Student: The target is PTS glucose transporter subunit IIA from Bacillota: MKKIKIYAPVDGVVRKLSYGKDAIFSKKILGDGCVIIPTDDKIYAPVTGKIGAMVDTGHAVGFISEDGVEVLVHIGMDTVNYEKDYFYLEKKVGDYVQAGDVIGHFDLKTLIYDERNVKTPVVIPTKKDKIKINLLKEGPIDLETEIMEIVF

The starting nanobody is: QVQLQESGGGLVQAGGSLRLSCAKSGRDASRYDMGWFRQAPGKEREFVAAIFLKLGITNYADSVKGRFTILRDKGMNTAYLQMNSLEPEDTAVYYCAAFRFDFYSTSTEFFWGQGTQVTVSS

Here is the predicted structure of the unmutated complex.
């Protein structure tokens, strides 16, 4: 039995994925996980591994752990309509990261002022393996917090 | 406004393979990601596979992991479902869907194709 820990990619308040109440993430179409309501503007690596994918706007980043677990961090909702730059990443696809490394920041205050939804799904898509995801905590969390555990 | 055109269904023997295709078109098609759902007689429509087109990130229902692969074309307007090692329990109408993963709204969440029948004989 192998267990992989997922750390908080943003400081904030973690909730069950269903708390998001969005049409798509809360239905687990890209996998099970959690949702974080951010309270600070830094983005951290949730696992040790590589950045495997990144959208041009910087709001969605896919990580691949050393054990092959994919973690998708999606900061905000309704992001396809963004007309401002809110995200500033310091890393790129292919970069190696350790859990807790700063990978960038985003303009949380501006997003809130512009009345954008900042709910941040953190989901674990799976291709071949059946996995179990344990949410380890609800409530306040930071970069040092283990928020989920993946069991193979 | 997104229109979906499915193809590739049919009759296949257990253990066989089939590839479904779905093309999306329309004014706003580039804003939508794609997936496949299925509905067997007397059952509710269930998720099969999805792809976040810009990232290439994919997810699958447990019942199809290791057997089905969702693929995209280079233009990101067509999704394919490669179905291998088919079982009689895979018999269903398969629906292509278009949706946005980050959509948080009370407006329309999914656009659906007409469905294509897949029948797996034992």
């Amino acid at each position: 039995m192998k267990k992989i820990k997922i750390y908080a990619p943003v400081d904030g308040v973690v909730r069950k994925l269903s708390y998001g109440k969005d049409a798509i993430f809360s239905k687990k179409i890209l996998g099970d996980g959690c949702v974080i309501i951010p309270t600070d503007d830094k983005i951290y690596a949730p696992v040790t591994g590589k950045i495997g994918a990144m959208v041009d706007t910087g709001h969605a980043v896919g990580f691949i752990s050393e054990d092959g677990v994919e973690v998708l961090v999606h900061i905000g909702m309704d992001t396809v309509n963004y007309e401002k730059d809110y995200f500033y990443l310091e890393k790129k696809v292919g970069d190696y990261v350790q859990a807790g490394d700063v990978i960038g920041h985003f303009d949380l205050k501006t997003l809130i002022y512009d009345e954008r939804n900042v709910k941040t799904p953190v989901v674990i898509p799976t291709k071949k393996d059946k996995i179990k995801i344990n949410l380890l905590k609800e409530g306040p969390i930071d970069l040092e917090t283990e928020i989920m555990e993946i069991v193979f | 406004q997104v229109q979906l055109q499915e193809s590739g269904g049919g009759l296949v023997q257990a253990g066989g393979s089939l590839r479904l295709s779905c093309a999306k078109s329309g004014r706003d098609a580039s804003r939508y990601d794609m997936g496949w759902f299925r509905q067997a007689p007397g059952k509710e429509r269930e998720f099969v596979a999805a792809i976040f087109l810009k990232l290439g990130i994919t997810n699958y229902a447990d019942s199809v992991k290791g057997r089905f692969t969702i693929l995209r074309d280079k233009g990101m307007n067509t999704a394919y479902l490669q179905m291998n090692s088919l079982e009689p329990e895979d018999t269903a109408v398969y629906y292509c869907a278009a949706f946005r993963f980050d959509f948080y709204s009370t407006s329309t969440e999914f656009f659906w194709g007409q469905g294509t029948q897949v029948t797996v004989s034992s």

All structures and binding effects here are predicted by computation, and none is measured. What does L55F/R100V do, numbering each chain sequentially?

Tutor: Computed binding goes down sharply. In the starting design, our template, CDR2's L55 rests against target A53, M54 and V55, while CDR3's R100 meets target V80. The edited design has no reliable pose, and neither edit can be singled out.

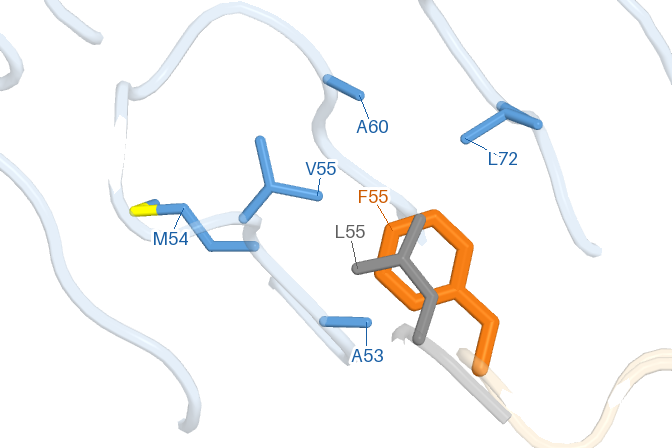
L55F beside target A53, M54 and V55, with the old side chain gray, the new one orange and target residues blue. The close-ups each come from a single predicted structure, whose polar contacts are dashed; some don't hold up in repeat predictions, and the text doesn't count them.

Student: What about N59V/D102S?

Tutor: It is computed to be strongly unfavorable. Binder N59 hydrogen-bonds to the backbone of target I29 and T126, and binder D102 to target D78 and T79. Valine cannot form side-chain hydrogen bonds, a plausible cost, though the new placement is uncertain.

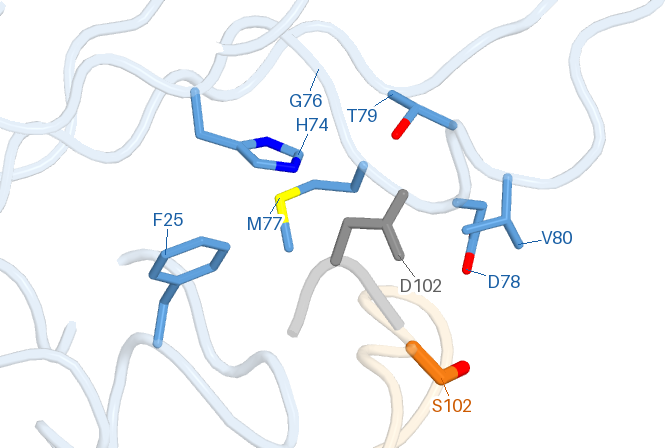
D102S overlaid on the template's pose, near target H74, D78 and T79.

Student: And L55D/Y104N?

Tutor: This design badly underperforms in silico, with no dependable pose. Aspartate brings charge to a greasy patch, while asparagine removes the ring lying against target D22 and M77. Either could hurt.

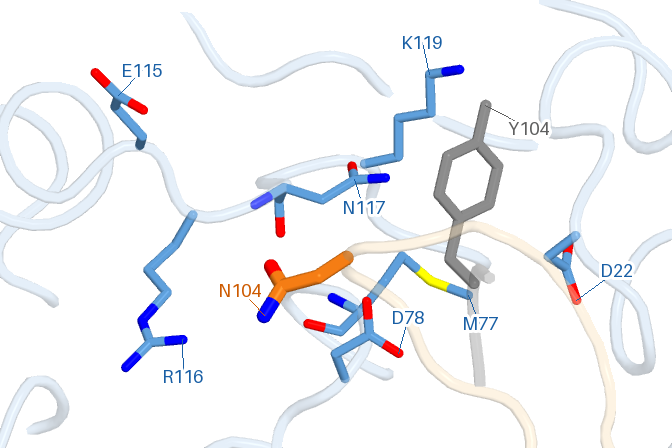
Y104N overlaid on the template's pose, near target D22, M77 and D78.

Student: How does D102Y fare?

Tutor: Computed binding falls steeply. Tyrosine touches target D78 and V80 but loses aspartate's hydrogen bonds to D78 and T79. Binder Y104 also loses its bond to target D78, suggesting that the bulky ring displaces the loop.

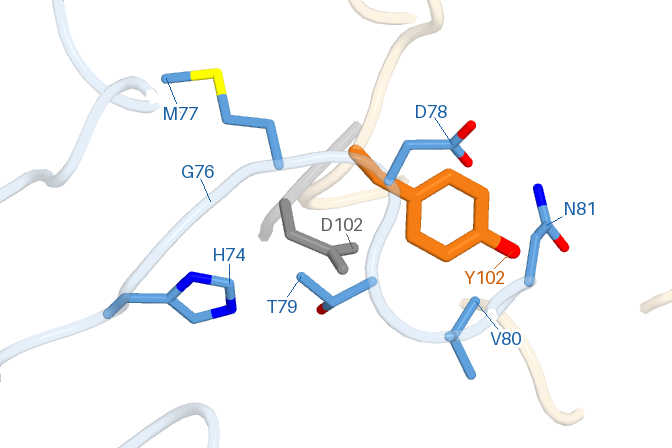
D102Y beside target D78, T79 and V80.

Student: What happens with F99W?

Tutor: Computed binding goes up, and this becomes the template. Like phenylalanine, this CDR3 tryptophan sits against target I24 and I29, and its larger ring may cover them better. Other contacts shift too: binder R31 gains target Y82, while binder F101 leaves target F25 and I29.

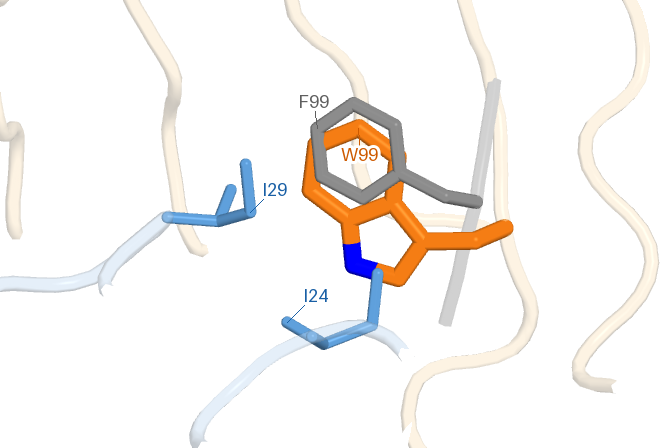
F99W beside target I24 and I29.

Student: And D102E?

Tutor: It is computed to be unfavorable. In this template, binder D102 touches target V80 and hydrogen-bonds to Y82. Glutamate keeps the V80 contact and adds a backbone bond there, but loses Y82. The charge is unchanged, so the extra length may be the problem.

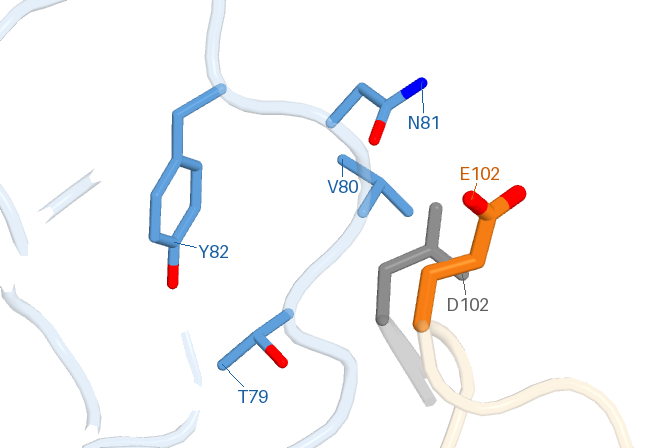
D102E beside target V80 and Y82.

Student: What does N59T/D102I do?

Tutor: Computed binding drops a long way, and no clear pose emerges. Binder N59 now bonds to the backbone of target K28, I29 and T126, a network threonine may be too short to keep. Isoleucine also removes binder D102's polar group, so the blame could be shared.

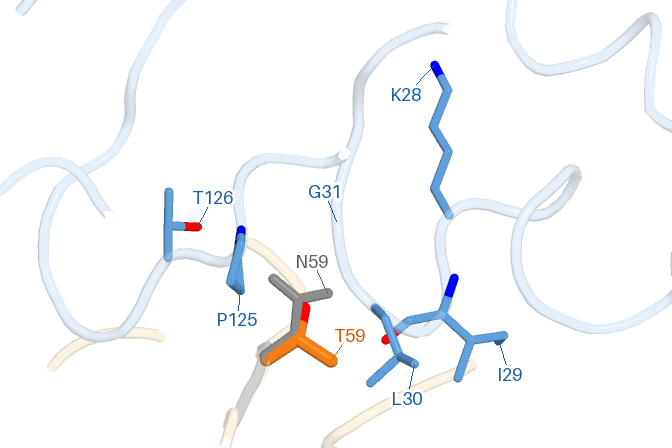
N59T overlaid on the template's pose, near target K28, I29 and T126.

Student: How about L55P/T58K?

Tutor: It underperforms heavily in silico and cannot be placed reliably. Binder L55 covers target A53 through V55, whereas binder T58 only grazes target P125 through K127. Proline might distort CDR2, and lysine might repel target K127.

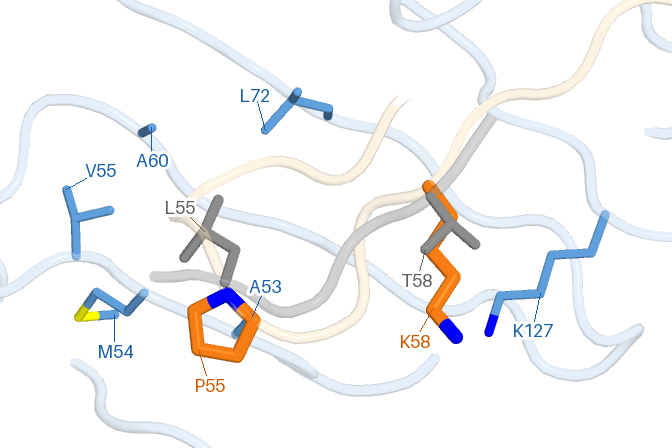
L55P/T58K overlaid on the template's pose, near target A53, V55 and K127.

Student: What comes of F101V?

Tutor: It outperforms the template in silico and is carried forward with F99W. The binder's phenylalanine only brushes target H59, H74 and Y82, and valine only brushes V80. Binder D102 even loses its bond to target Y82, so the contacts don't explain the gain.

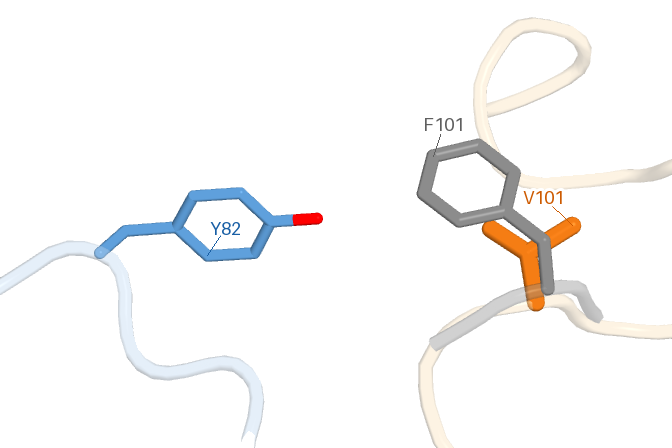
F101V near target Y82.

Student: And D102S/S105N?

Tutor: Computed binding goes down. Binder S102 keeps target V80, adds H59 and hydrogen-bonds to H74. However, binder N105 loses serine's backbone bond to target A23, and binder Y104 comes off target M77. Those losses may outweigh the additions.

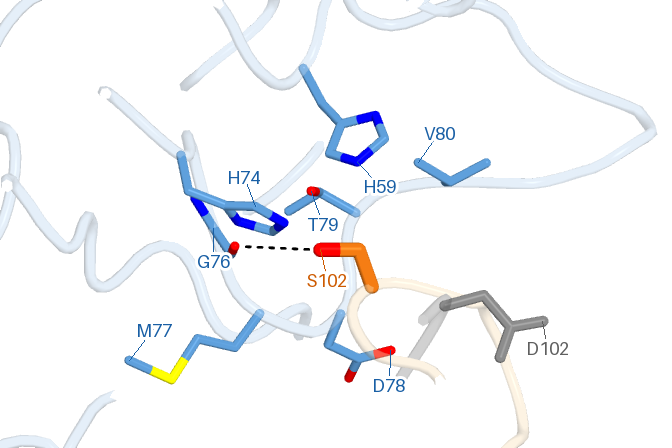
D102S beside target H59, H74 and V80.

Student: What about F110L?

Tutor: Computed binding is essentially unchanged, so the template stays. Leucine meets target I24 as phenylalanine does, suggesting that this CDR3 contact does not require an aromatic ring.

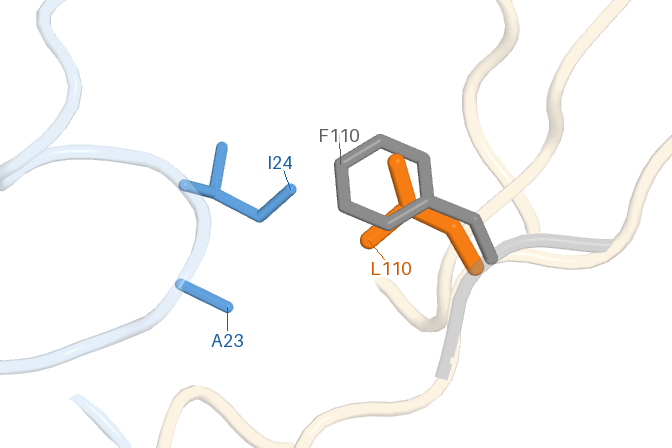
F110L beside target A23 and I24.

Student: And F110E, at the same position?

Tutor: That is computed to be very unfavorable. Glutamate gives up target I24, probably because a charged group suits that hydrocarbon surface poorly. Binder Y104 also loses target D22, and binder S105 its bond to target A23.

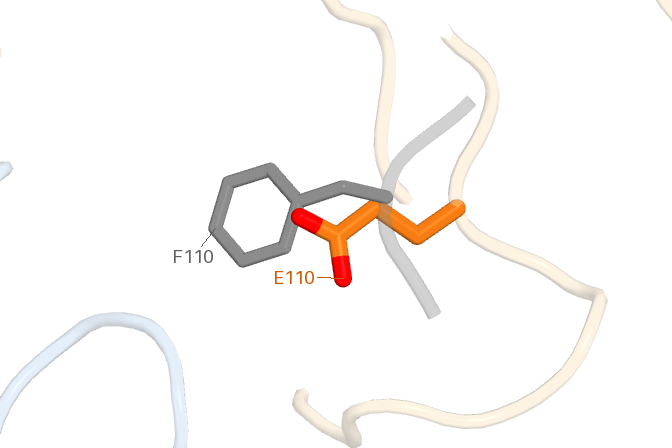
F110E with the old binder overlaid on the new pose and no target residue close enough to draw.

Student: How does T58H do?

Tutor: Computed binding goes down substantially. Both side chains merely skim target P125, T126 and K127, so local contacts offer no explanation. Binder A50 loses target I29, and binder F52 loses target V55 and A60, hinting that CDR2 shifts.

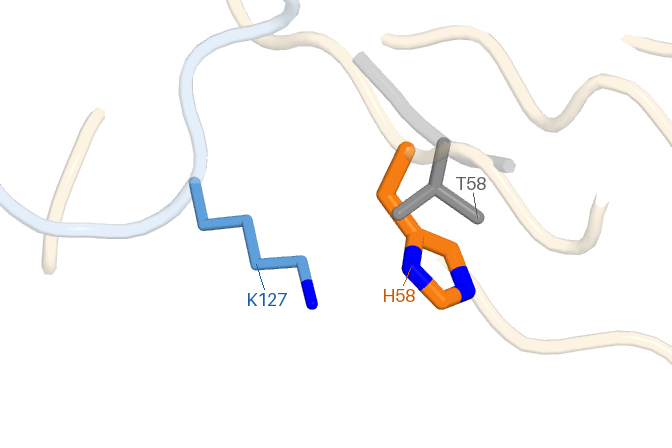
T58H near target K127.

Student: And T58P/S105H?

Tutor: It underperforms by a wide margin in silico. Binder P58 touches target K127, and binder H105 retains the backbone bond to target A23. Despite gains elsewhere, binder A50 and F52 lose the same contacts as with T58H, so CDR2 may again be disturbed.

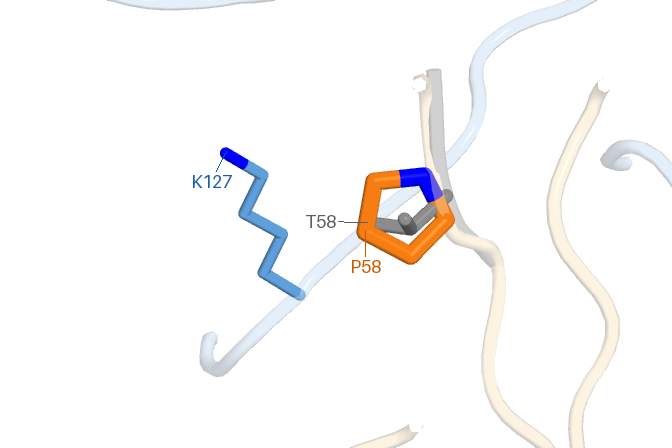
T58P beside target K127.

Student: What does F52K/L55M give?

Tutor: The pair is computed to be favorable and joins the template. Binder K52 keeps target L30 but gives up phenylalanine's contacts with V55, A60 and H74. Binder M55 holds target A53, M54 and V55 and also reaches A60, V61 and L72. Flexible methionine may fill this hydrophobic patch better, though neither edit is tested alone.

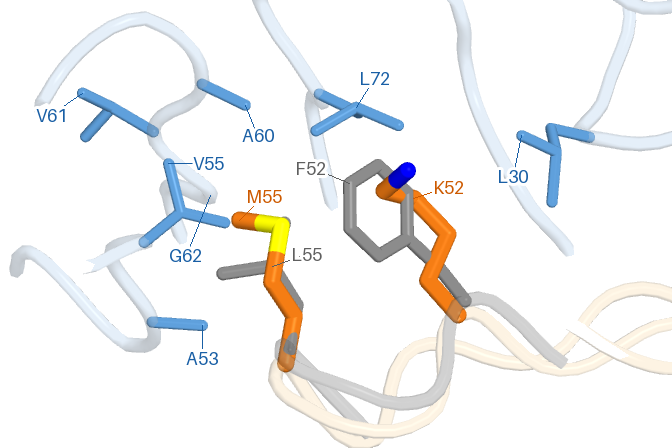
F52K/L55M beside target L30, A53, V55, A60, V61 and L72.

Student: What about V101T?

Tutor: Computed binding stays about level, and the template keeps valine. Valine grazes target H59, and the similarly sized threonine grazes H74. With so little contact, a hydroxyl seems to matter little.

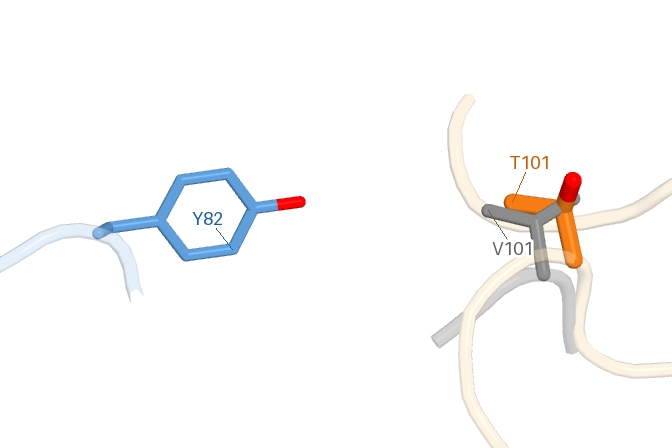
V101T near target Y82.

Student: How does A50G/Y104R fare?

Tutor: Computed binding plunges. Binder Y104 lies against target D22, I24, F25, H74 and M77, with a backbone bond to M77. Arginine loses these and sits near target R116, another positive charge. That looks costly, but glycine also removes binder A50's light touch on target I29 and L30, and may loosen CDR2.

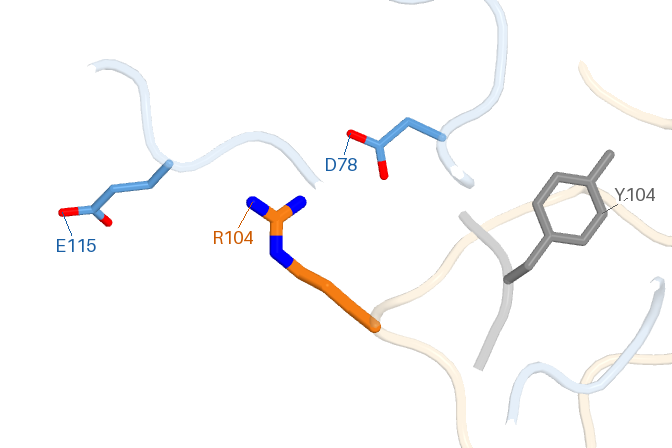
Y104R near target D78 and E115, with the old binder overlaid on the new pose.

Student: And I57S?

Tutor: It is computed to be highly unfavorable. CDR2's I57 rests on target P125, and small, polar serine probably cannot replace that nonpolar contact. With no trustworthy pose, the new contacts are unknown.

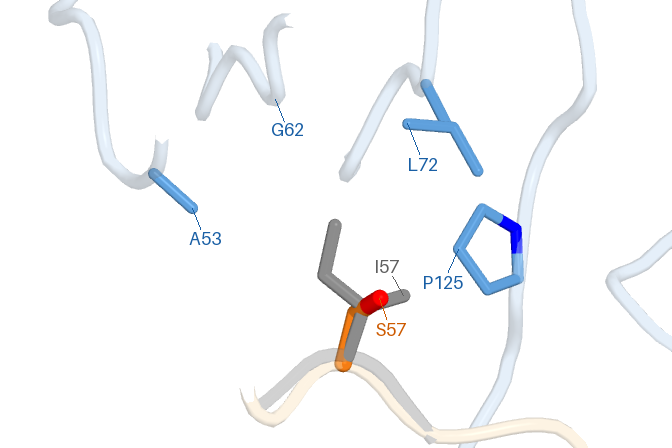
I57S overlaid on the template's pose, near target A53, L72 and P125.

Student: Which design comes out best overall?

Tutor: The one carrying F52K/L55M/F99W/F101V far outperforms the start in silico and has a confidently predicted interface. Its sequence is: QVQLQESGGGLVQAGGSLRLSCAKSGRDASRYDMGWFRQAPGKEREFVAAIKLKMGITNYADSVKGRFTILRDKGMNTAYLQMNSLEPEDTAVYYCAAWRVDFYSTSTEFFWGQGTQVTVSS

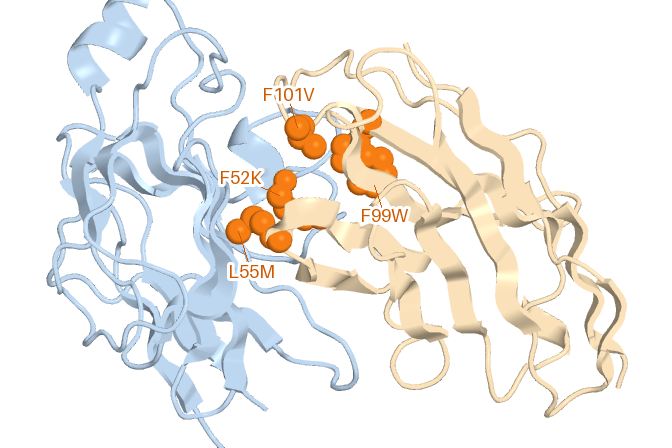
The final complex, with the target pale blue, the binder pale orange and the side chains of F52K/L55M/F99W/F101V as orange spheres.

Student: So what does this target want from a binder?

Tutor: The predictions favor nonpolar cover in two places. In CDR2, binder M55, alongside K52, spans the patch around target A53, A60 and L72, while binder I57 covers target P125. Around target I24 and I29, they favor binder W99, an aromatic Y104 and phenylalanine or leucine at 110, supported by framework F37 and F47. They also favor keeping binder N59's amide against the target backbone, the short D102 beside target V80, and threonine at binder position 58, with a small residue at 101.

The predictions argue against charge at binder position 110, serine at 57, and longer or bulkier side chains at 102. Less certainly, since these come from paired edits, they disfavor aspartate, proline or phenylalanine at 55 and arginine at 104.